Swapping side chains in an antibody against a PqqD family protein

Our target is a PqqD family protein from Alphaproteobacteria, possibly a single domain of it: MVERSVGPSATVVRNDEVLAAVVDGELVLMSVEQGLYFGLDPIGADIWRRMETAVRVSDLCACLVADYDGDPMQIERDVLDLLGRMADRKLVSVTE

Our starting antibody Fv, numbered sequentially along each chain, is: VH: QVQLVQSGPEVKKPGTSMKISCKASGFTLTNYFVQWVRQARGQRLEWIGWIKFKDGKTNYAQKFQERVTITRDMSTSTAYMELSSLRSEDTAVYYCAAFNLNSPEKLYWGQGTLVTVSS VL: DIQMTQSPSSLSASVGDRVTITCRASQSIGIILNWYQQKPGRAPKLLIYAASSLQSGVPSRFSGSGSGTDFTLTISSLQPEDFATYYCQQIFGSPYTFGQGTKLEIK

Backbone model:
């Protein structure tokens, strides 16, 4: 059962039933009812903010490549990994 | 001038129903939950339920489940709460509050509506 | 239902004092807790969200701490305008219950 794979062609958006708050300078996400804690570094927090409305993962990656100094392939890899971990915890909603 | 504006005070007889409106002014409720809370004189705040404005999903405290209905009108950015079979112990100030879990600092309260239930 | 118990129910303090109000949940709620200030005839005002995050426009003398079941609101240097009743609320699970309140009186 492959329910957690998030690829470049998927569309992602924040789950609106997730609490998000800044604690000690870090964005903390908490799934209501599950009580799960998920911390985001500054780049992860930026990714979270960009998902306020539905966005295609490939477009998200392109925006981050344009905005950050880093290896484009490494940025894409890191974004896909983060989104996969977030989808596994139901912090984002994914549509193919 | 961002605010929630509630309908005015009501005096009701036992056994009747009341319905309070809660209208967003200066913003829209699309990405908000609207909760309803009441406070009888000298008592703690008591949570009644919420509506998720985007899709109309509701959640009610079990105490009120059989008597409360929370609805919304997306075109006017207005939420409503109706409480039926009123009793004297339903006398309270009723508040609405709009909140966004993704942005919990975005929390707005209505001014409150006094509902008095007496014969 | 998740019960929220505040302590103390009331207290008196002088301007400049450090004041601590506690809130205990009957089960773990993580950090999903708000603190409110309420003055007579007014709707509650949000002070602290997510247990420790200060709301914009709230003076920095207010702070919140805690996680799990035990939470604290602290006023580091009490001011005359701080007399009010203070409430905690959990929004972890329905119904989103409030504590019974703490009435703070200024000497």
């Amino acid at each position: 059962m492959v329910e957690r794979s998030v690829g470049p062609s998927a569309t992602v958006v924040r789950n609106d039933e997730v609490l998000a708050a800044v604690v000690d300078g870090e964005l903390v996400l908490m799934s209501v009812e599950q009580g799960l804690y998920f911390g985001l570094d500054p780049i992860g927090a930026d990714i979270w903010r960009r998902m306020e409305t539905a966005v295609r993962v490939s477009d998200l990656c392109a925006c981050l490549v344009a905005d950050y100094d880093g290896d484009p392939m490494q940025i894409e890899r890191d974004v896909l990994d983060l989104l996969g971990r977030m989808a596994d915890r139901k912090l984002v909603s994914v549509t193919e | 001038q961002v605010q929630l504006v509630q309908s005015g005070p009501e005096v009701k007889k036992p056994g009747t129903s009341m319905k309070i409106s809660c209208k967003a002014s200066g913003f829209t409720l699309t990405n908000y939950f609207v909760q309803w809370v009441r406070q009888a004189r000298g008592q703690r705040l008591e949570w009644i339920g919420w509506i998720k404005f985007k899709d109309g999903k509701t959640n009610y405290a079990q105490k009120f489940q059989e008597r409360v209905t929370i609805t919304r009108d997306m075109s006017t950015s207005t939420a409503y709460m109706e409480l039926s079979s009123l009793r004297s112990e339903d006398t309270a100030v009723y508040y609405c509050a709009a909140f966004n879990l993704n942005s919990p600092e975005k929390l707005y309260w209505g001014q409150g509506t006094l509902v008095t239930v007496s014969s | 239902d998740i019960q929220m118990t505040q302590s103390p129910s009331s207290l008196s303090a002088s301007v400049g004092d450090r004041v601590t109000i506690t809130c205990r949940a009957s089960q773990s709620i993580g950090i999903i807790l708000n603190w409110y200030q309420q003055k007579p005839g007014r709707a509650p005002k949000l002070l602290i969200y997510a247990a420790s995050s200060l709301q914009s426009g709230v003076p920095s003398r207010f702070s919140g701490s805690g996680s799990g079941t035990d939470f604290t609101l602290t006023i580091s240097s009490l001011q005359p305008e701080d007399f009010a009743t203070y409430y905690c609320q959990q929004i972890f699970g329905s119904p989103y219950t409030f504590g019974q309140g703490t009435k703070l009186e200024i000497k």

Every structure and effect on binding here is a model's prediction, presumably a sensible guess, but never a measurement.

We begin with light-chain A50W, which scores far below the parent sequence, our best design so far. Ala50, in CDR-L2, only grazes the target's Leu19 and Ala21. With tryptophan there, the model finds no convincing way to dock the antibody. Light contact need not mean spare room, and the big indole ring probably does not fit.

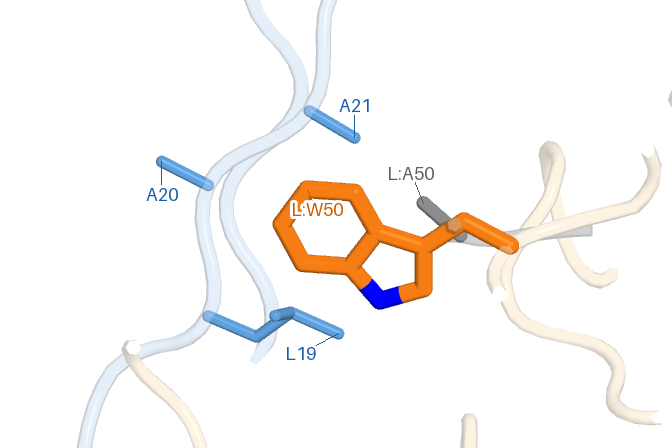
Light-chain A50W beside target Leu19, Ala20 and Ala21, with the old side chain in gray, the new one in orange and target residues in blue. Dashes in these pictures mark polar contacts in a single prediction; some don't hold up in repeat predictions, and the text doesn't count them.

Heavy-chain P104T is predicted to destabilize the complex severely. Pro104, in CDR-H3, rests against the target's Leu19 and Ala20, whereas the threonine variant has no reliable placement. Proline offers a compact nonpolar surface and also restricts the backbone, so the swap may cost both packing and loop shape.

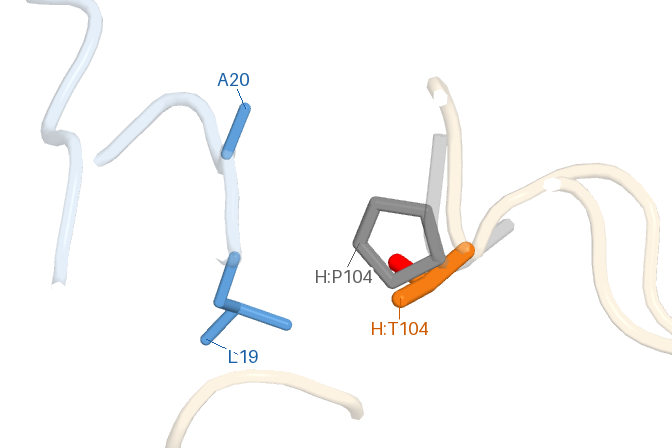
Heavy-chain P104T laid onto the parent's pose, with target Leu19 and Ala20.

Staying in that loop, heavy-chain L101N gives a much poorer predicted binder. Leu101 lies against the target's Glu17 and Leu19, and its backbone hydrogen-bonds to the backbone of Ala20. With asparagine, the docking becomes uncertain. A polar amide is presumably a poor substitute for a large nonpolar side chain here.

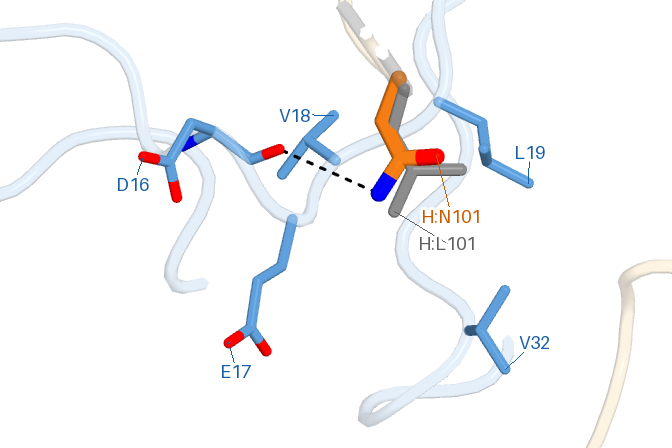
Heavy-chain L101N with target Asp16, Glu17, Val18, Leu19 and Val32.

Next door, heavy-chain N102F is inferior by the score. Asn102 hydrogen-bonds to the target's Arg14 and to the backbone of Asn15 and Val18. A phenyl ring cannot replace those bonds, and the antibody docks differently, with Phe102 against target Gly39 and Leu40. I infer that the amide helps fix where the antibody sits.

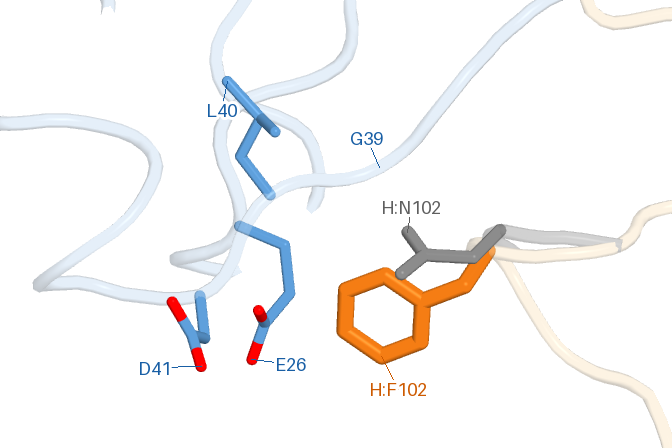
Heavy-chain N102F near target Glu26, Gly39, Leu40 and Asp41, with the parent laid onto the new pose.

Light-chain S53E is expected to hurt. Ser53, in CDR-L2, hydrogen-bonds to the backbone of target Val22, which glutamate merely brushes. Heavy-chain Pro104 also loses its packing on target Leu19. The longer side chain may be disturbing the fit beyond its own position.

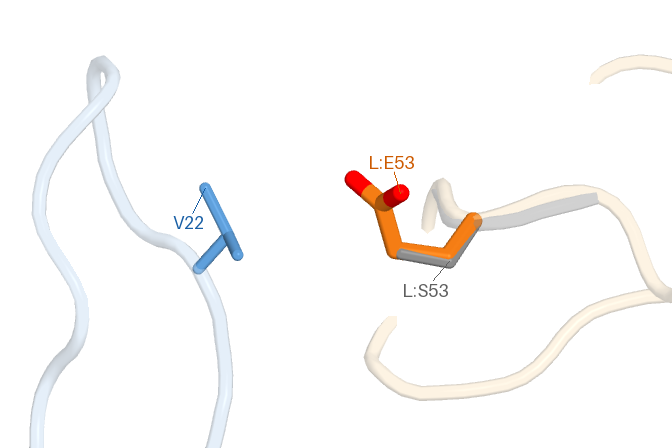
Light-chain S53E near target Val22, with the parent laid onto the new pose.

One residue back, light-chain S52A scores far below the parent sequence. Ser52 has no consistent contact with the target, yet removing its hydroxyl leaves the model unsure where the antibody belongs. The contacts do not explain this result.

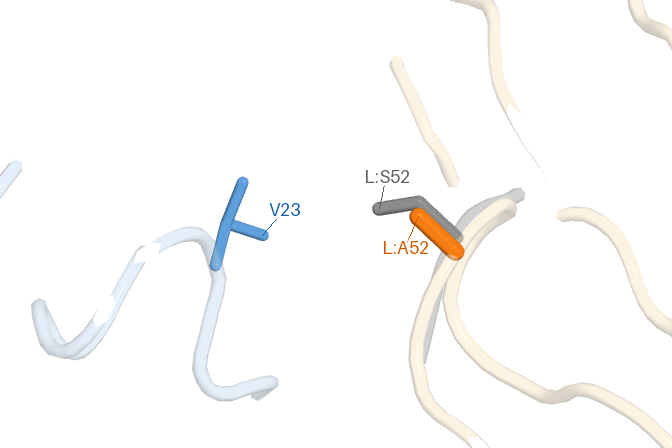
Light-chain S52A laid onto the parent's pose, with target Val23.

Heavy-chain L101V is also a much poorer predicted binder. Where leucine reaches the target's Glu17 and Leu19, valine yields no trustworthy complex. Being nonpolar is apparently not enough. Valine is shorter and branches close to the backbone, so it may fail to fill the space.

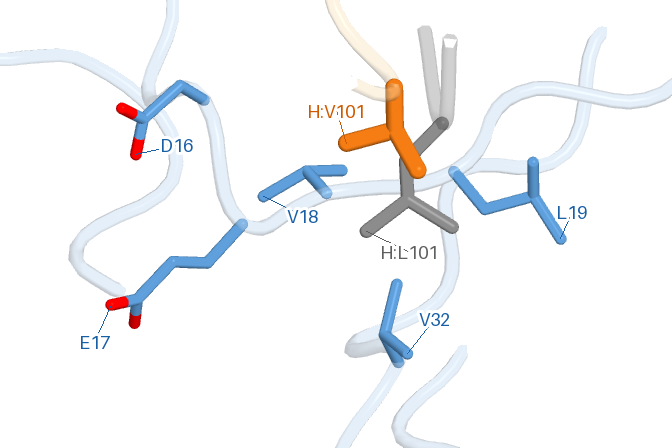
Heavy-chain L101V with target Asp16, Glu17, Val18, Leu19 and Val32.

With heavy-chain P104R, the score falls far below the parent sequence. Proline's contact with target Leu19 and Ala20 gives way to an unresolved docking. A long, flexible, charged side chain seems ill suited to this nonpolar patch, and like threonine it releases the restraint on the loop.

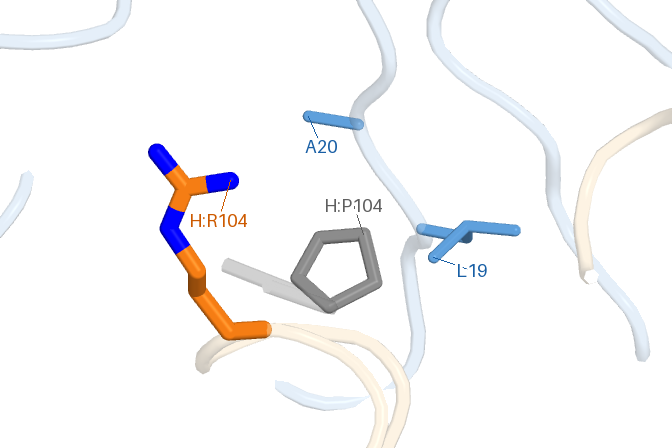
Heavy-chain P104R with target Leu19 and Ala20.

Light-chain S53M is predicted to destabilize the complex strongly. Methionine lacks the hydroxyl that serine offers to the backbone of target Val22, and no dependable arrangement emerges. Since a charged and a nonpolar replacement both fare poorly, their shared extra length may be the trouble.

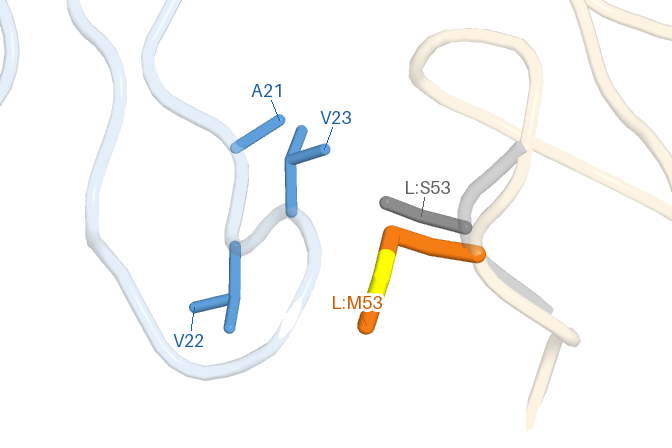
Light-chain S53M laid onto the parent's pose, with target Ala21, Val22 and Val23.

Heavy-chain K57Y scores about level with the parent sequence, which we keep. Lys57, in CDR-H2, forms a salt bridge with target Glu17, while tyrosine makes no lasting contact. The bond from light-chain Ser53 to target Val22 disappears too. Neither interaction looks essential, perhaps in the first case because heavy-chain Lys52 also pairs with Glu17.

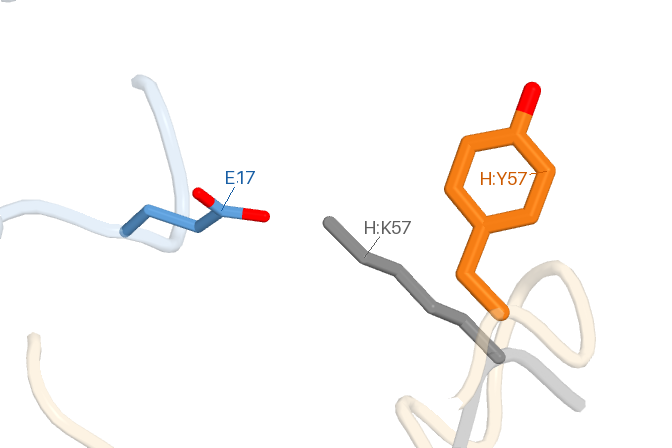
Heavy-chain K57Y with target Glu17.

Heavy-chain P104Y is markedly inferior by the score. Proline fits against target Leu19 and Ala20, but with tyrosine the model cannot settle on a complex. Small polar, charged and aromatic replacements have now all done badly, which suggests that proline's particular shape or rigidity matters.

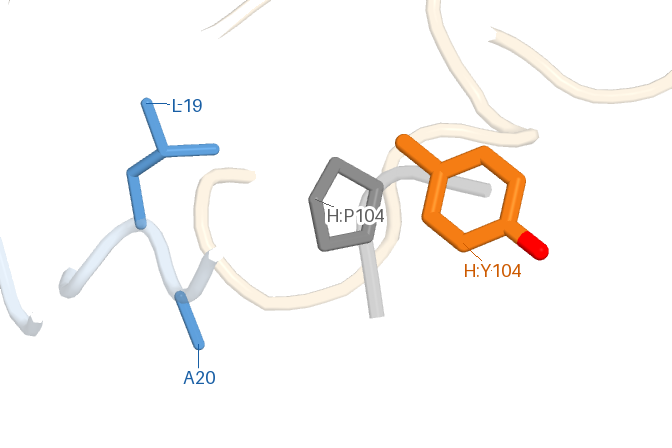
Heavy-chain P104Y with target Leu19 and Ala20.

Light-chain I91L leaves predicted binding essentially unchanged, and we do not carry it forward. At this CDR-L3 position, both isomers just skim target Val32. Light-chain Ile31 picks up packing on target Leu19, but with no evident benefit.

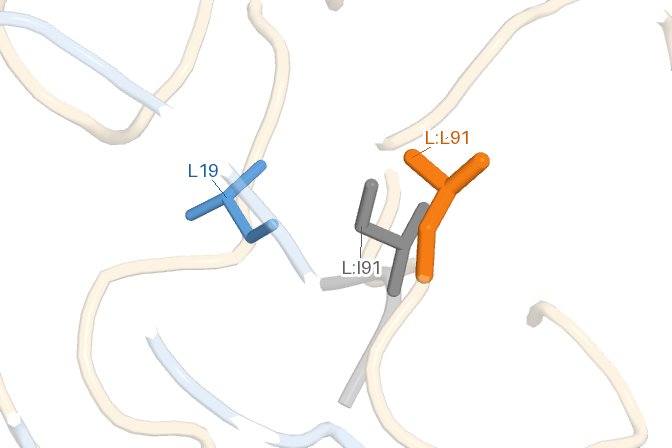
Light-chain I91L with target Leu19.

Heavy-chain N102L is expected to hurt a great deal. Asparagine's bonds to target Arg14, Asn15 and Val18 give way to a complex the model cannot place with confidence. Leucine is close to asparagine in size and branching, so the missing polar groups are the likeliest cause.

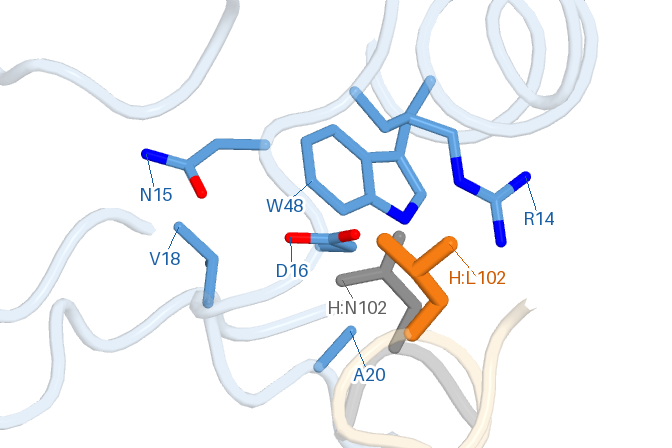
Heavy-chain N102L laid onto the parent's pose, with target Arg14, Asn15, Asp16, Val18, Ala20 and Trp48.

Light-chain G30L gives a poorer predicted binder. Gly30, in CDR-L1, hardly reaches target Met30. Leucine does pack against it, but the antibody adopts a different pose. The added bulk, or the loss of glycine's backbone freedom, may cost more than the new contact repays.

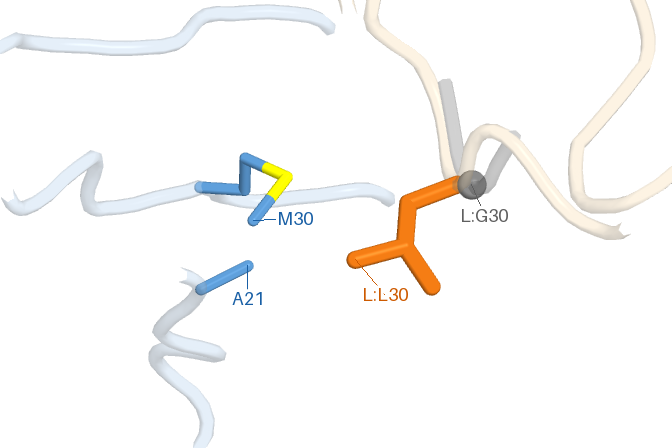
Light-chain G30L near target Ala21 and Met30, with the parent laid onto the new pose.

Heavy-chain L101F scores above the parent sequence and takes its place. Phenylalanine keeps leucine's packing on target Glu17 and Leu19 and the backbone bond to Ala20, and it also reaches Asp16. Heavy-chain Phe33 now packs on Asp16 and Glu17, and the backbone of light-chain Ile31 bonds to target Tyr37, although heavy-chain Lys54 loses its salt bridge to Asp16. Taken with asparagine and valine, this suggests that the position rewards a large nonpolar surface, which can lie even against the carbon atoms of acidic residues.

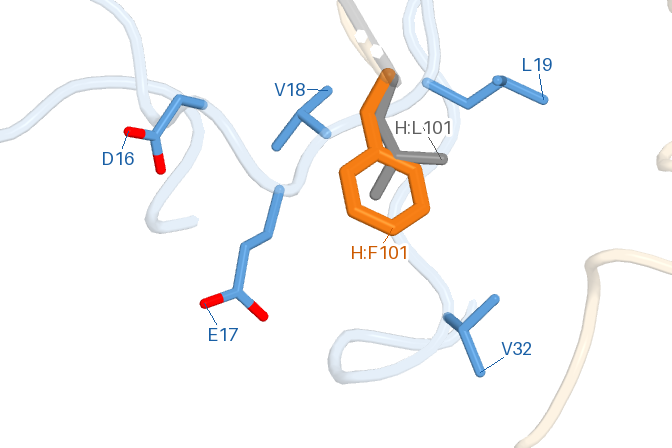
Heavy-chain L101F with target Asp16, Glu17, Val18, Leu19 and Val32.

On that new parent sequence, heavy-chain W50R is predicted to stabilize the complex, and we keep it too. Trp50, in CDR-H2, scarcely meets target Glu17, whereas arginine forms a salt bridge with it. Heavy-chain Lys54 regains its bridge to Asp16, heavy-chain Phe101 packs on Val32, and light-chain Ile31 packs on Leu19. Meanwhile, heavy-chain Lys57 lets go of Glu17, and light-chain Ser53 of Val22. Arginine may simply be the better-placed partner for that glutamate, though the surrounding shifts could contribute.

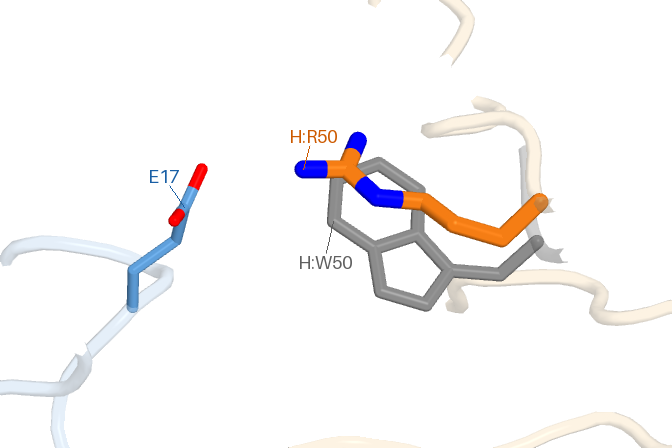
Heavy-chain W50R with target Glu17.

Heavy-chain N102I scores far below the parent sequence, which now carries both swaps. Here Asn102 packs on target Arg14 and hydrogen-bonds to the backbone of Asn15 and Val18, with one bond to Val18 coming from its own backbone. Isoleucine ends up in a different pose, only glancing off target Tyr37, Phe38 and Gly39. As with phenylalanine and leucine, losing the amide seems to remove an anchor.

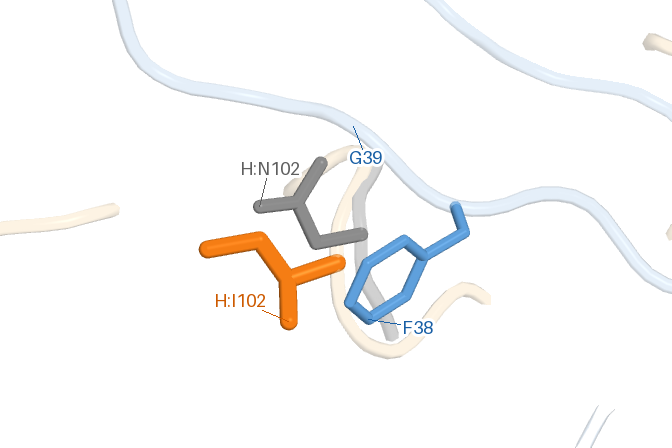
Heavy-chain N102I near target Phe38 and Gly39, with the parent laid onto the new pose.

The best design overall is therefore heavy-chain W50R/L101F, a far better predicted binder than the start, with a confidently modelled interface: VH: QVQLVQSGPEVKKPGTSMKISCKASGFTLTNYFVQWVRQARGQRLEWIGRIKFKDGKTNYAQKFQERVTITRDMSTSTAYMELSSLRSEDTAVYYCAAFNFNSPEKLYWGQGTLVTVSS VL: DIQMTQSPSSLSASVGDRVTITCRASQSIGIILNWYQQKPGRAPKLLIYAASSLQSGVPSRFSGSGSGTDFTLTISSLQPEDFATYYCQQIFGSPYTFGQGTKLEIK

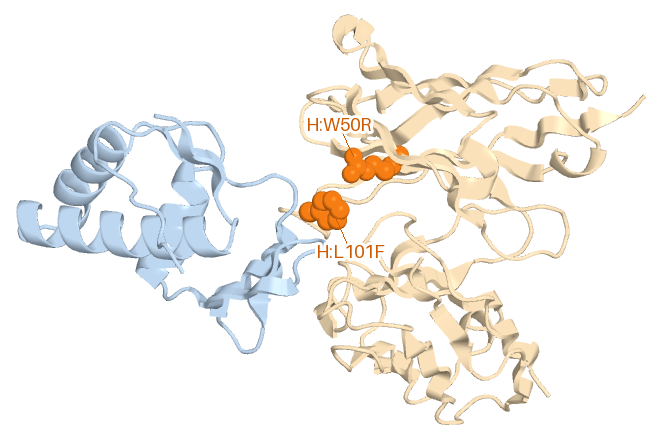
The whole final complex, with the target in pale blue, the antibody in pale orange and the side chains changed by heavy-chain W50R/L101F as orange spheres.

So what does this target want? The predictions favor a CDR-H3 fitted closely to the target's stretch from Arg14 to Ala20. Heavy-chain position 101 does best with a large nonpolar side chain, here phenylalanine, which in the final design covers Asp16, Glu17 and Val32 while its backbone pairs with Ala20. Heavy-chain 102 favors asparagine, whose amide can bond to the target's backbone, and heavy-chain 104 favors proline against Leu19 and Ala20.

Around the target's acidic Asp16 and Glu17, the predictions favor well-placed positive charge, with heavy-chain Arg50 on Glu17, heavy-chain Lys52 and Lys54 on Asp16, and heavy-chain Phe33 packed against both acids. The light chain adds mostly nonpolar cover, with Ile31 on Leu19, Ile32 on Leu19, Met30 and Val32, and Phe92 along Glu33 to Gly35, including a backbone bond to Glu33. Those light-chain residues are never swapped, so their roles rest on modelled contacts alone.

The predictions argue against smaller or polar residues at heavy-chain 101, nonpolar ones at 102, and giving up the proline at 104. They also disfavor added bulk at light-chain 30, 50 and 53, and alanine in place of light-chain Ser52. Heavy-chain 57 and light-chain 91 each tolerate the one swap tried, without a predicted gain.